Substitutions in a minibinder against a DUF4160 domain-containing protein

The site on this DUF4160 domain-containing protein from Pseudomonadota posed a mixed chemical problem. Its largely helical surface set alanine, threonine, isoleucine and leucine among lysines and arginines, so a binder had to cover nonpolar groups while accommodating long, positively charged side chains. All structures and binding outcomes described here were predicted by computation, and none was measured.

Target sequence: MNTIYRDGKVKISVYADHAPVHFHVRTPDGDSAVDLATMTELAGHANRKLLAKAITWALANRPVIQAEWDKLNGA

Starting binder sequence: MNNVENFSPKQKIILIAIYIVMGILTAIIEDDDAPLEKVLKKAKKLLKYTKKLRKAASKYPDLHSIASILVAILNILIDDLKDEIKAAQ

In silico complex, binder last:
Amino acid sequence: MNTIYRDGKVKISVYADHAPVHFHVRTPDGDSAVDLATMTELAGHANRKLLAKAITWALANRPVIQAEWDKLNGA
Amino acid sequence: MNNVENFSPKQKIILIAIYIVMGILTAIIEDDDAPLEKVLKKAKKLLKYTKKLRKAASKYPDLHSIASILVAILNILIDDLKDEIKAAQ
Repeated sequence: MNTIYRDGKVKISVYADHAPVHFHVRTPDGDSAVDLATMTELAGHANRKLLAKAITWALANRPVIQAEWDKLNGA
Repeated sequence: MNNVENFSPKQKIILIAIYIVMGILTAIIEDDDAPLEKVLKKAKKLLKYTKKLRKAASKYPDLHSIASILVAILNILIDDLKDEIKAAQ
């Protein structure tokens, strides 16, 4: 697991895990897994406001998330 | 965003508008002191604009996809705000 974004109570982390390429939005109230390509929630119950914040950041930073995924899972 | 140097002037304008929407959305989310009804009104206004942006981007699949994601994010936020307002009544 590597945390690549931290803003207040929300964190984005990438794990060594199987496809599809995804990231985790971690909040005090719960975590969610989000598909990197579609930005749709695969699983979880992260705080909805913090999830919206995290997905907005992730949308602007797909290459950062992809690079960390590749580092942990492919290369 | 990939291949920005290959974008037409129209695609560049749409991309700029996308970044403006993202900035306003972030500001709405981070405004902890505003009354919830004011935040909801701002989010609904931004949603209306973002839907028009999605339509304007319809010929450009990458830009349309980004605008569609922003619409989905705004719907998540608006639904949460409506629930928070109802719970406070």

The 89-residue binder faced the site mainly with helices 1 and 3. Each mutant carried one substitution in the binder and was compared with the parent, meaning the best design up to that point.

1. p.Glu30Tyr replaced a helix 1 glutamate that lay against target Lys53 and formed a salt bridge with it, close to the like charge of target Asp7. The substitution was predicted to be strongly unfavorable for binding. No reliable complex emerged, possibly because tyrosine removed the charge pair while adding a bulky ring.

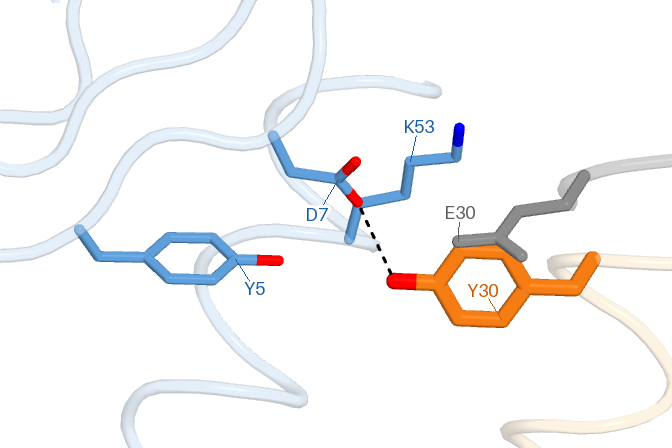
The p.Glu30Tyr site, with the old side chain in gray, the new one in orange, and target Tyr5, Asp7 and Lys53 in blue. Each close-up shows one of several predicted models, with close polar atoms joined by dashes; the text follows the consensus of the predictions, so the two can differ.

2. p.Asp32Trp changed a loop aspartate that formed a salt bridge with target Lys49. Predicted binding deteriorated. The mutant could not be placed with confidence, and loss of the ion pair was a plausible cause.

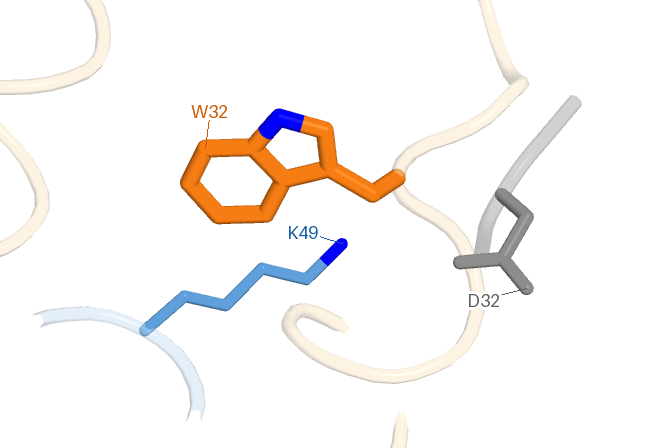
Close-up of p.Asp32Trp beside target Lys49.

3. p.Met22Ile altered a helix 1 residue resting on target Thr56, Leu59 and Ala60. Modelled binding fell below that of the parent. The pose was uncertain; a shorter, branched side chain may have been unable to span the surface that flexible methionine covered.

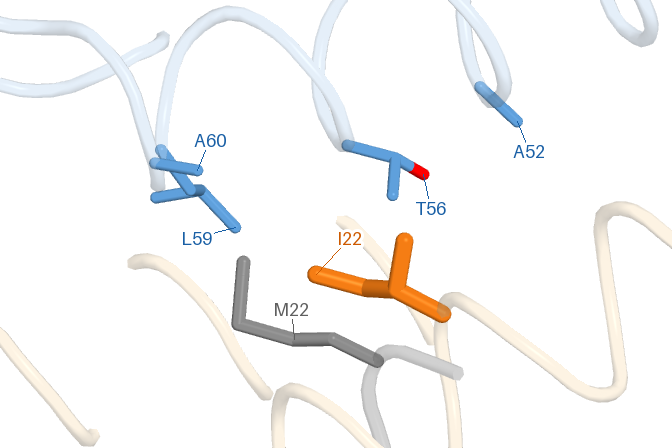
p.Met22Ile with target Ala52, Thr56, Leu59 and Ala60.

4. p.Ile76Leu exchanged a helix 3 residue lying against target Arg48 for its isomer. The computed affinity held steady, and the parent was kept. Leucine only grazed target Arg48, Leu51 and Ala52, and binder Ile29 lost its packing against target Lys49, suggesting some latitude in the fit here.

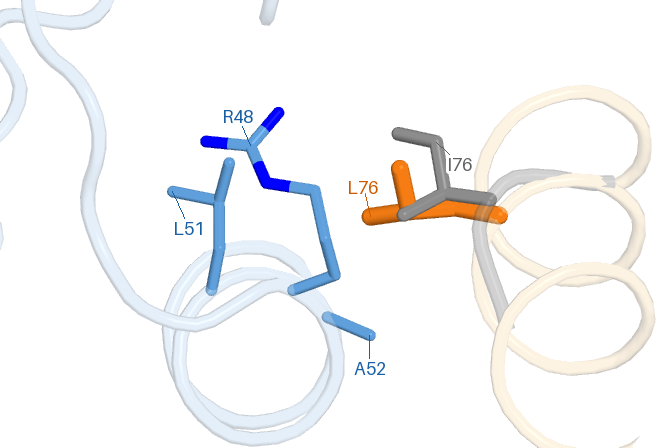
p.Ile76Leu near target Arg48, Leu51 and Ala52.

5. p.Leu70Tyr replaced a helix 3 leucine in contact with target Leu59. This mutant was expected to bind far less avidly. It had no dependable pose, perhaps because a large ring with a polar tip did not fit where the two leucines had met.

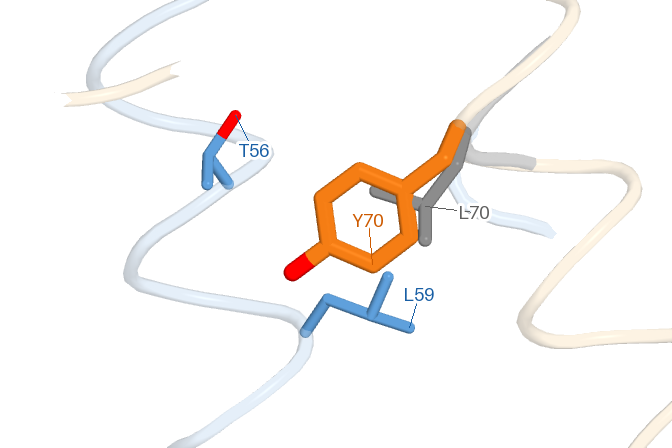
p.Leu70Tyr laid onto the parent's pose, with target Thr56 and Leu59.

6. p.Ile29Asn changed a helix 1 residue that nestled among target Lys49, Ala52 and Lys53 and shared a backbone hydrogen bond with that Lys49. Binding probably deteriorated sharply, according to the prediction. No convincing arrangement was found; a small polar amide was presumably a poor cover for the alanine methyl group and the hydrocarbon stems of the lysines.

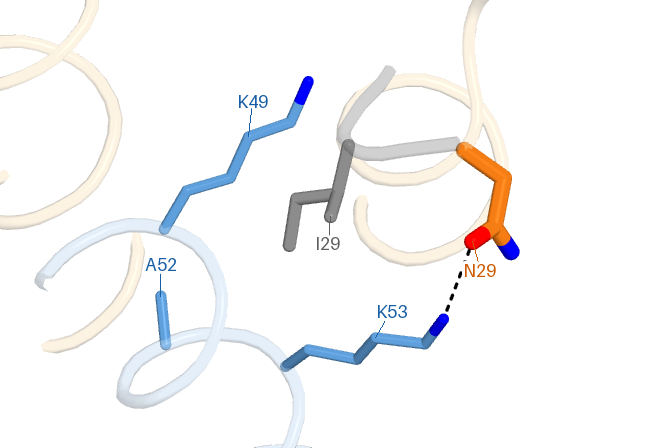
p.Ile29Asn with target Lys49, Ala52 and Lys53.

7. p.Asp80Lys reversed the charge of a helix 3 residue that touched target Arg48. This was computed to be highly unfavorable for binding. The binder's placement became unreliable, consistent with repulsion between the new lysine and target Arg48 and Lys49.

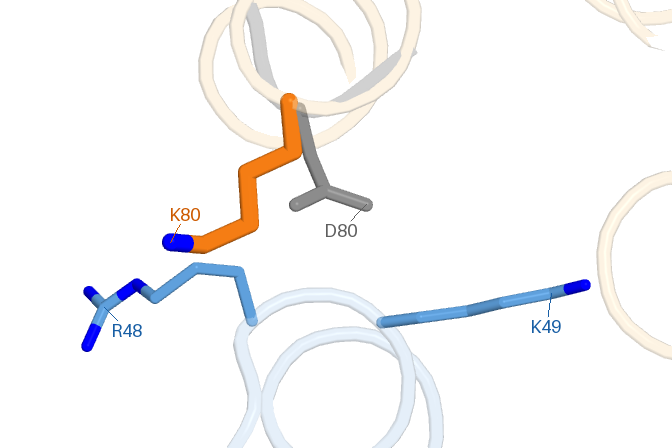
p.Asp80Lys laid onto the parent's pose, with target Arg48 and Lys49.

8. p.Asp80Tyr put an aromatic ring in place of the same aspartate beside target Arg48. Predicted binding improved greatly, and this mutant became the parent. Tyrosine lay against both Arg48 and Lys49 of the target, although binder Ile29 lost its backbone hydrogen bond to the latter. The broad ring probably offered these long cationic side chains a better packing surface than aspartate had.

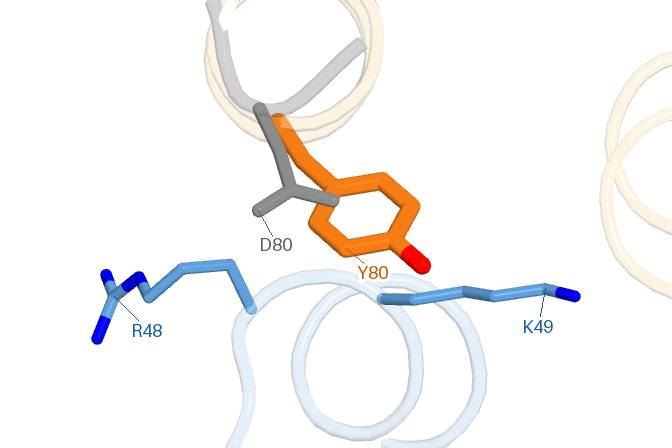
Close-up of p.Asp80Tyr with target Arg48 and Lys49.

9. p.Tyr80Phe removed the hydroxyl from the ring contacting target Arg48 and Lys49. Modelled binding weakened relative to the parent, so tyrosine stayed. Phenylalanine touched the same residues, and the contacts therefore did not explain the difference. The hydroxyl may have suited the charged surroundings.

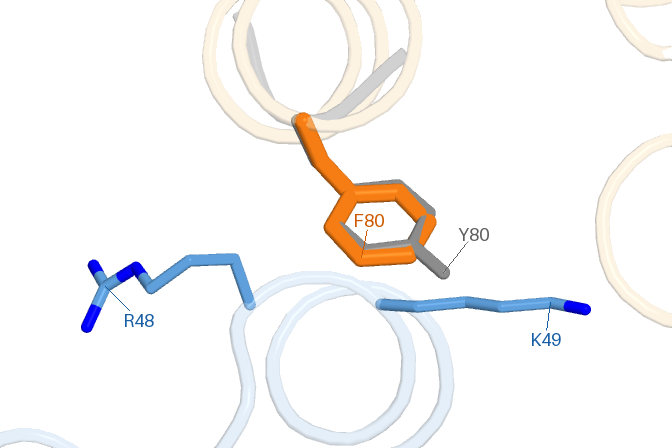
p.Tyr80Phe beside target Arg48 and Lys49.

10. p.Ile69Phe enlarged a helix 3 residue that, in this parent, met target Thr38, Met39 and Leu59. The predicted affinity declined steeply. No trustworthy complex was obtained, which suggested too little room for a rigid ring where the target's loop adjoined its helix.

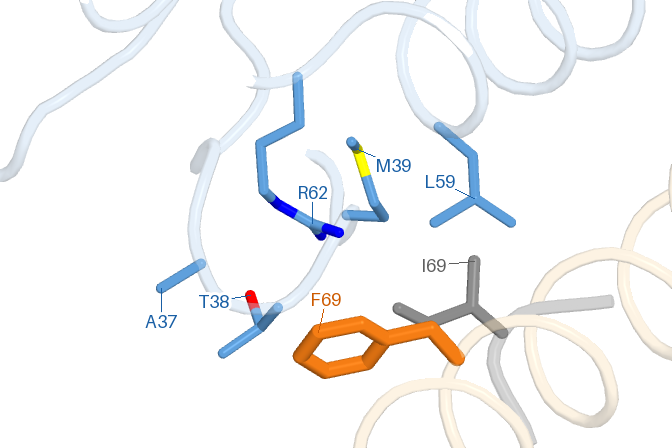
p.Ile69Phe with target Ala37, Thr38, Met39, Leu59 and Arg62.

11. p.Ile69Pro placed proline at that same contact with target Thr38, Met39 and Leu59. The mutant was expected to bind much as before and was not carried forward. Proline still reached target Met39 and Leu59, and binder Ser65 gained a backbone hydrogen bond to target Arg62. Proline usually strains a helix, but its compact shape and the added bond may have compensated.

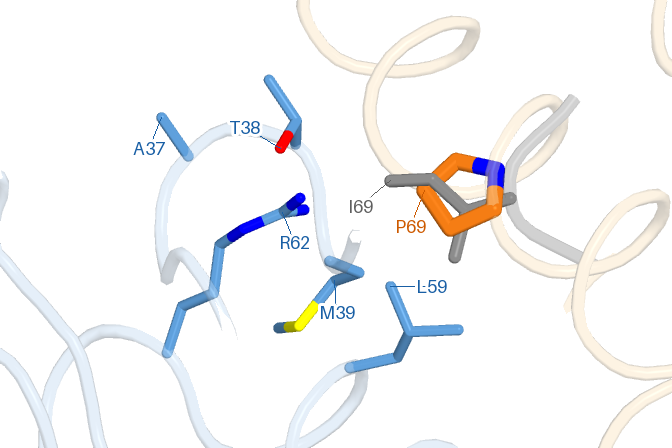
p.Ile69Pro with target Ala37, Thr38, Met39, Leu59 and Arg62.

12. p.Leu25Ile moved the branch point of a helix 1 side chain resting on target Thr56. Binding probably persisted unchanged, as modelled, and leucine was retained. Isoleucine kept the contact, and binder Met22 and Ile73 also came to touch that threonine, with no evident benefit.

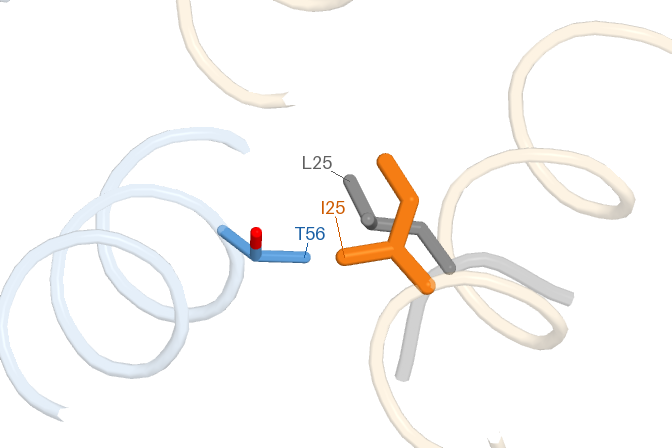
Close-up of p.Leu25Ile beside target Thr56.

13. p.Ile73Thr put a smaller, more polar residue in helix 3, where isoleucine touched target Ala52 and Ile55. The substitution was predicted to be favorable and was carried forward. Threonine contacted only target Ala52, while binder Met22 gained contact with target Thr56 and lost it with target Ala60. Reduced bulk may have let the helices settle differently, though the contacts alone gave no clear reason for the gain.

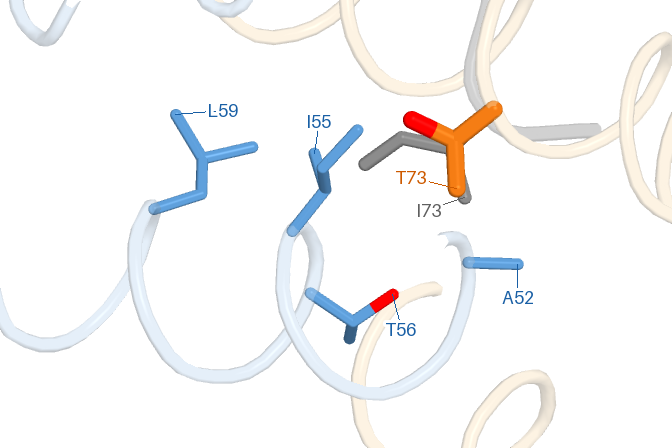
p.Ile73Thr with target Ala52, Ile55, Thr56 and Leu59.

14. p.Asp32Ile replaced the loop aspartate paired with target Lys49 by an aliphatic residue. Computed binding deteriorated. Isoleucine made no consistent contact with the target. Together with the tryptophan mutant, this suggested that the value of the position lay in its negative charge.

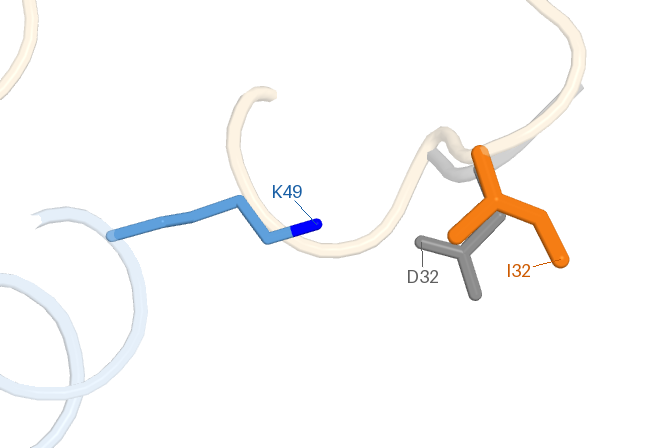
Close-up of p.Asp32Ile with target Lys49.

15. p.Glu30Asp shortened the acidic side chain that leaned on target Lys53 and paired with its charge, near target Asp7. Predicted binding improved over the parent, and the substitution was kept. Aspartate preserved the salt bridge without the packing and remained near target Asp7, while binder Ile69 lost contact with target Thr38. A shorter side chain may have given up less freedom in forming the bridge, but the contacts did not establish this.

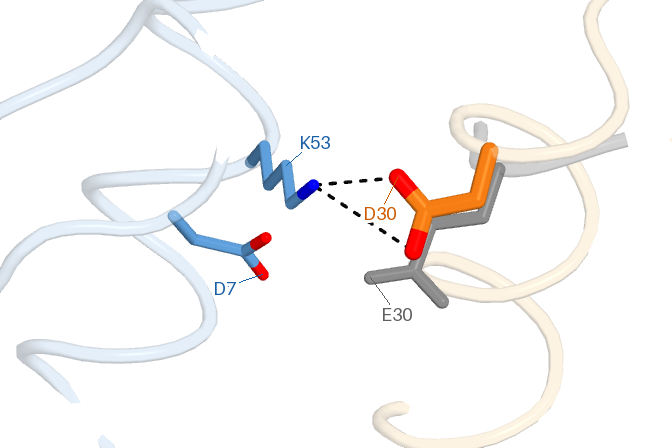
p.Glu30Asp with target Asp7 and Lys53.

16. p.Ile66Leu altered a helix 3 residue that only brushed target Leu59 and Arg62 in this parent. The modelled affinity held steady, and isoleucine stayed. Leucine sat more fully against target Leu59, but this contact apparently added little.

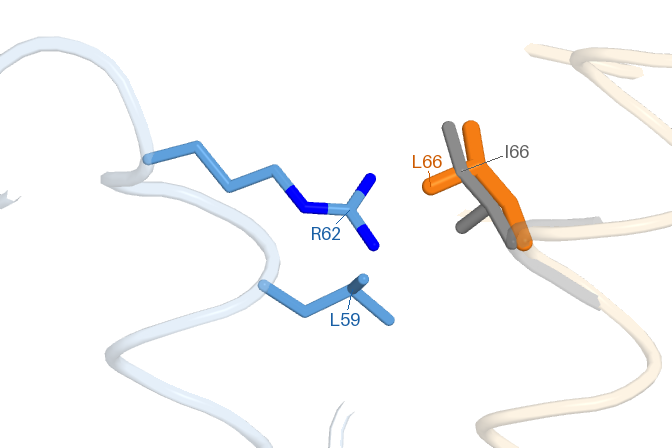
p.Ile66Leu near target Leu59 and Arg62.

17. p.Ile66Val trimmed the same isoleucine, lightly in contact with target Leu59 and Arg62. The mutant was expected to bind about as avidly as the parent, which was retained. Valine also settled against target Leu59, and the similar showing of all three aliphatic residues suggested a tolerant position.

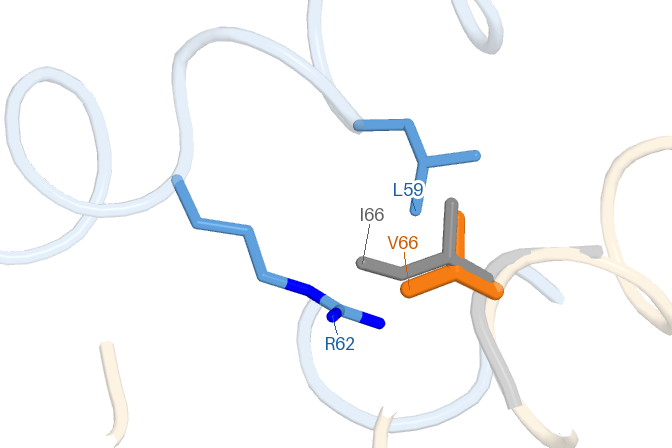
p.Ile66Val near target Leu59 and Arg62.

The best design overall was p.Glu30Asp/p.Ile73Thr/p.Asp80Tyr. It was predicted to bind far better than the starting binder, and its interface was modelled with confidence.

Final binder sequence: MNNVENFSPKQKIILIAIYIVMGILTAIIDDDDAPLEKVLKKAKKLLKYTKKLRKAASKYPDLHSIASILVATLNILIDYLKDEIKAAQ

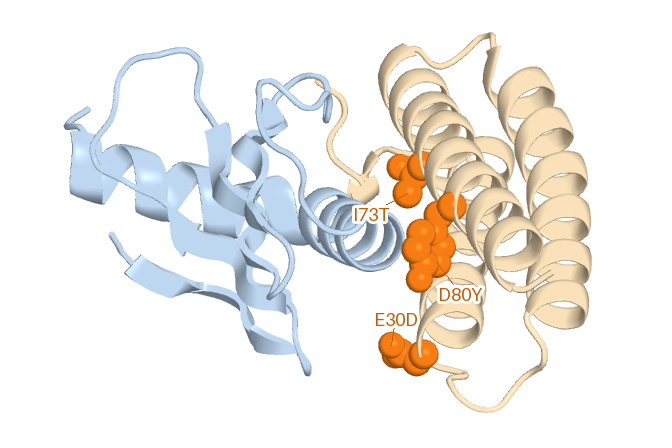
The whole final complex, with the target in pale blue, the binder in pale orange, and the p.Glu30Asp/p.Ile73Thr/p.Asp80Tyr side chains as orange spheres.

Taken together, the predictions favored a nonpolar center of modest bulk, with binder Met22, Ile69 and Leu70 gathered around target Leu59, and binder Ile29 covering target Ala52 and the neighboring lysines. They disfavored the aromatic rings tried at binder positions 69 and 70, asparagine at 29 and isoleucine at 22, and preferred threonine to isoleucine at 73. Conservative aliphatic exchanges at 25, 66 and 76 made little difference, as did proline at 69.

Around the target's positive charges, the predictions favored a distinct partner at each position. Binder position 80, against target Arg48 and Lys49, did best with tyrosine, less well with phenylalanine or aspartate, and very poorly with lysine. Binder positions 30 and 32, toward target Lys53 and Lys49 respectively, did best with aspartate, and the predictions argued against trading either acid for an aromatic or other hydrophobic side chain.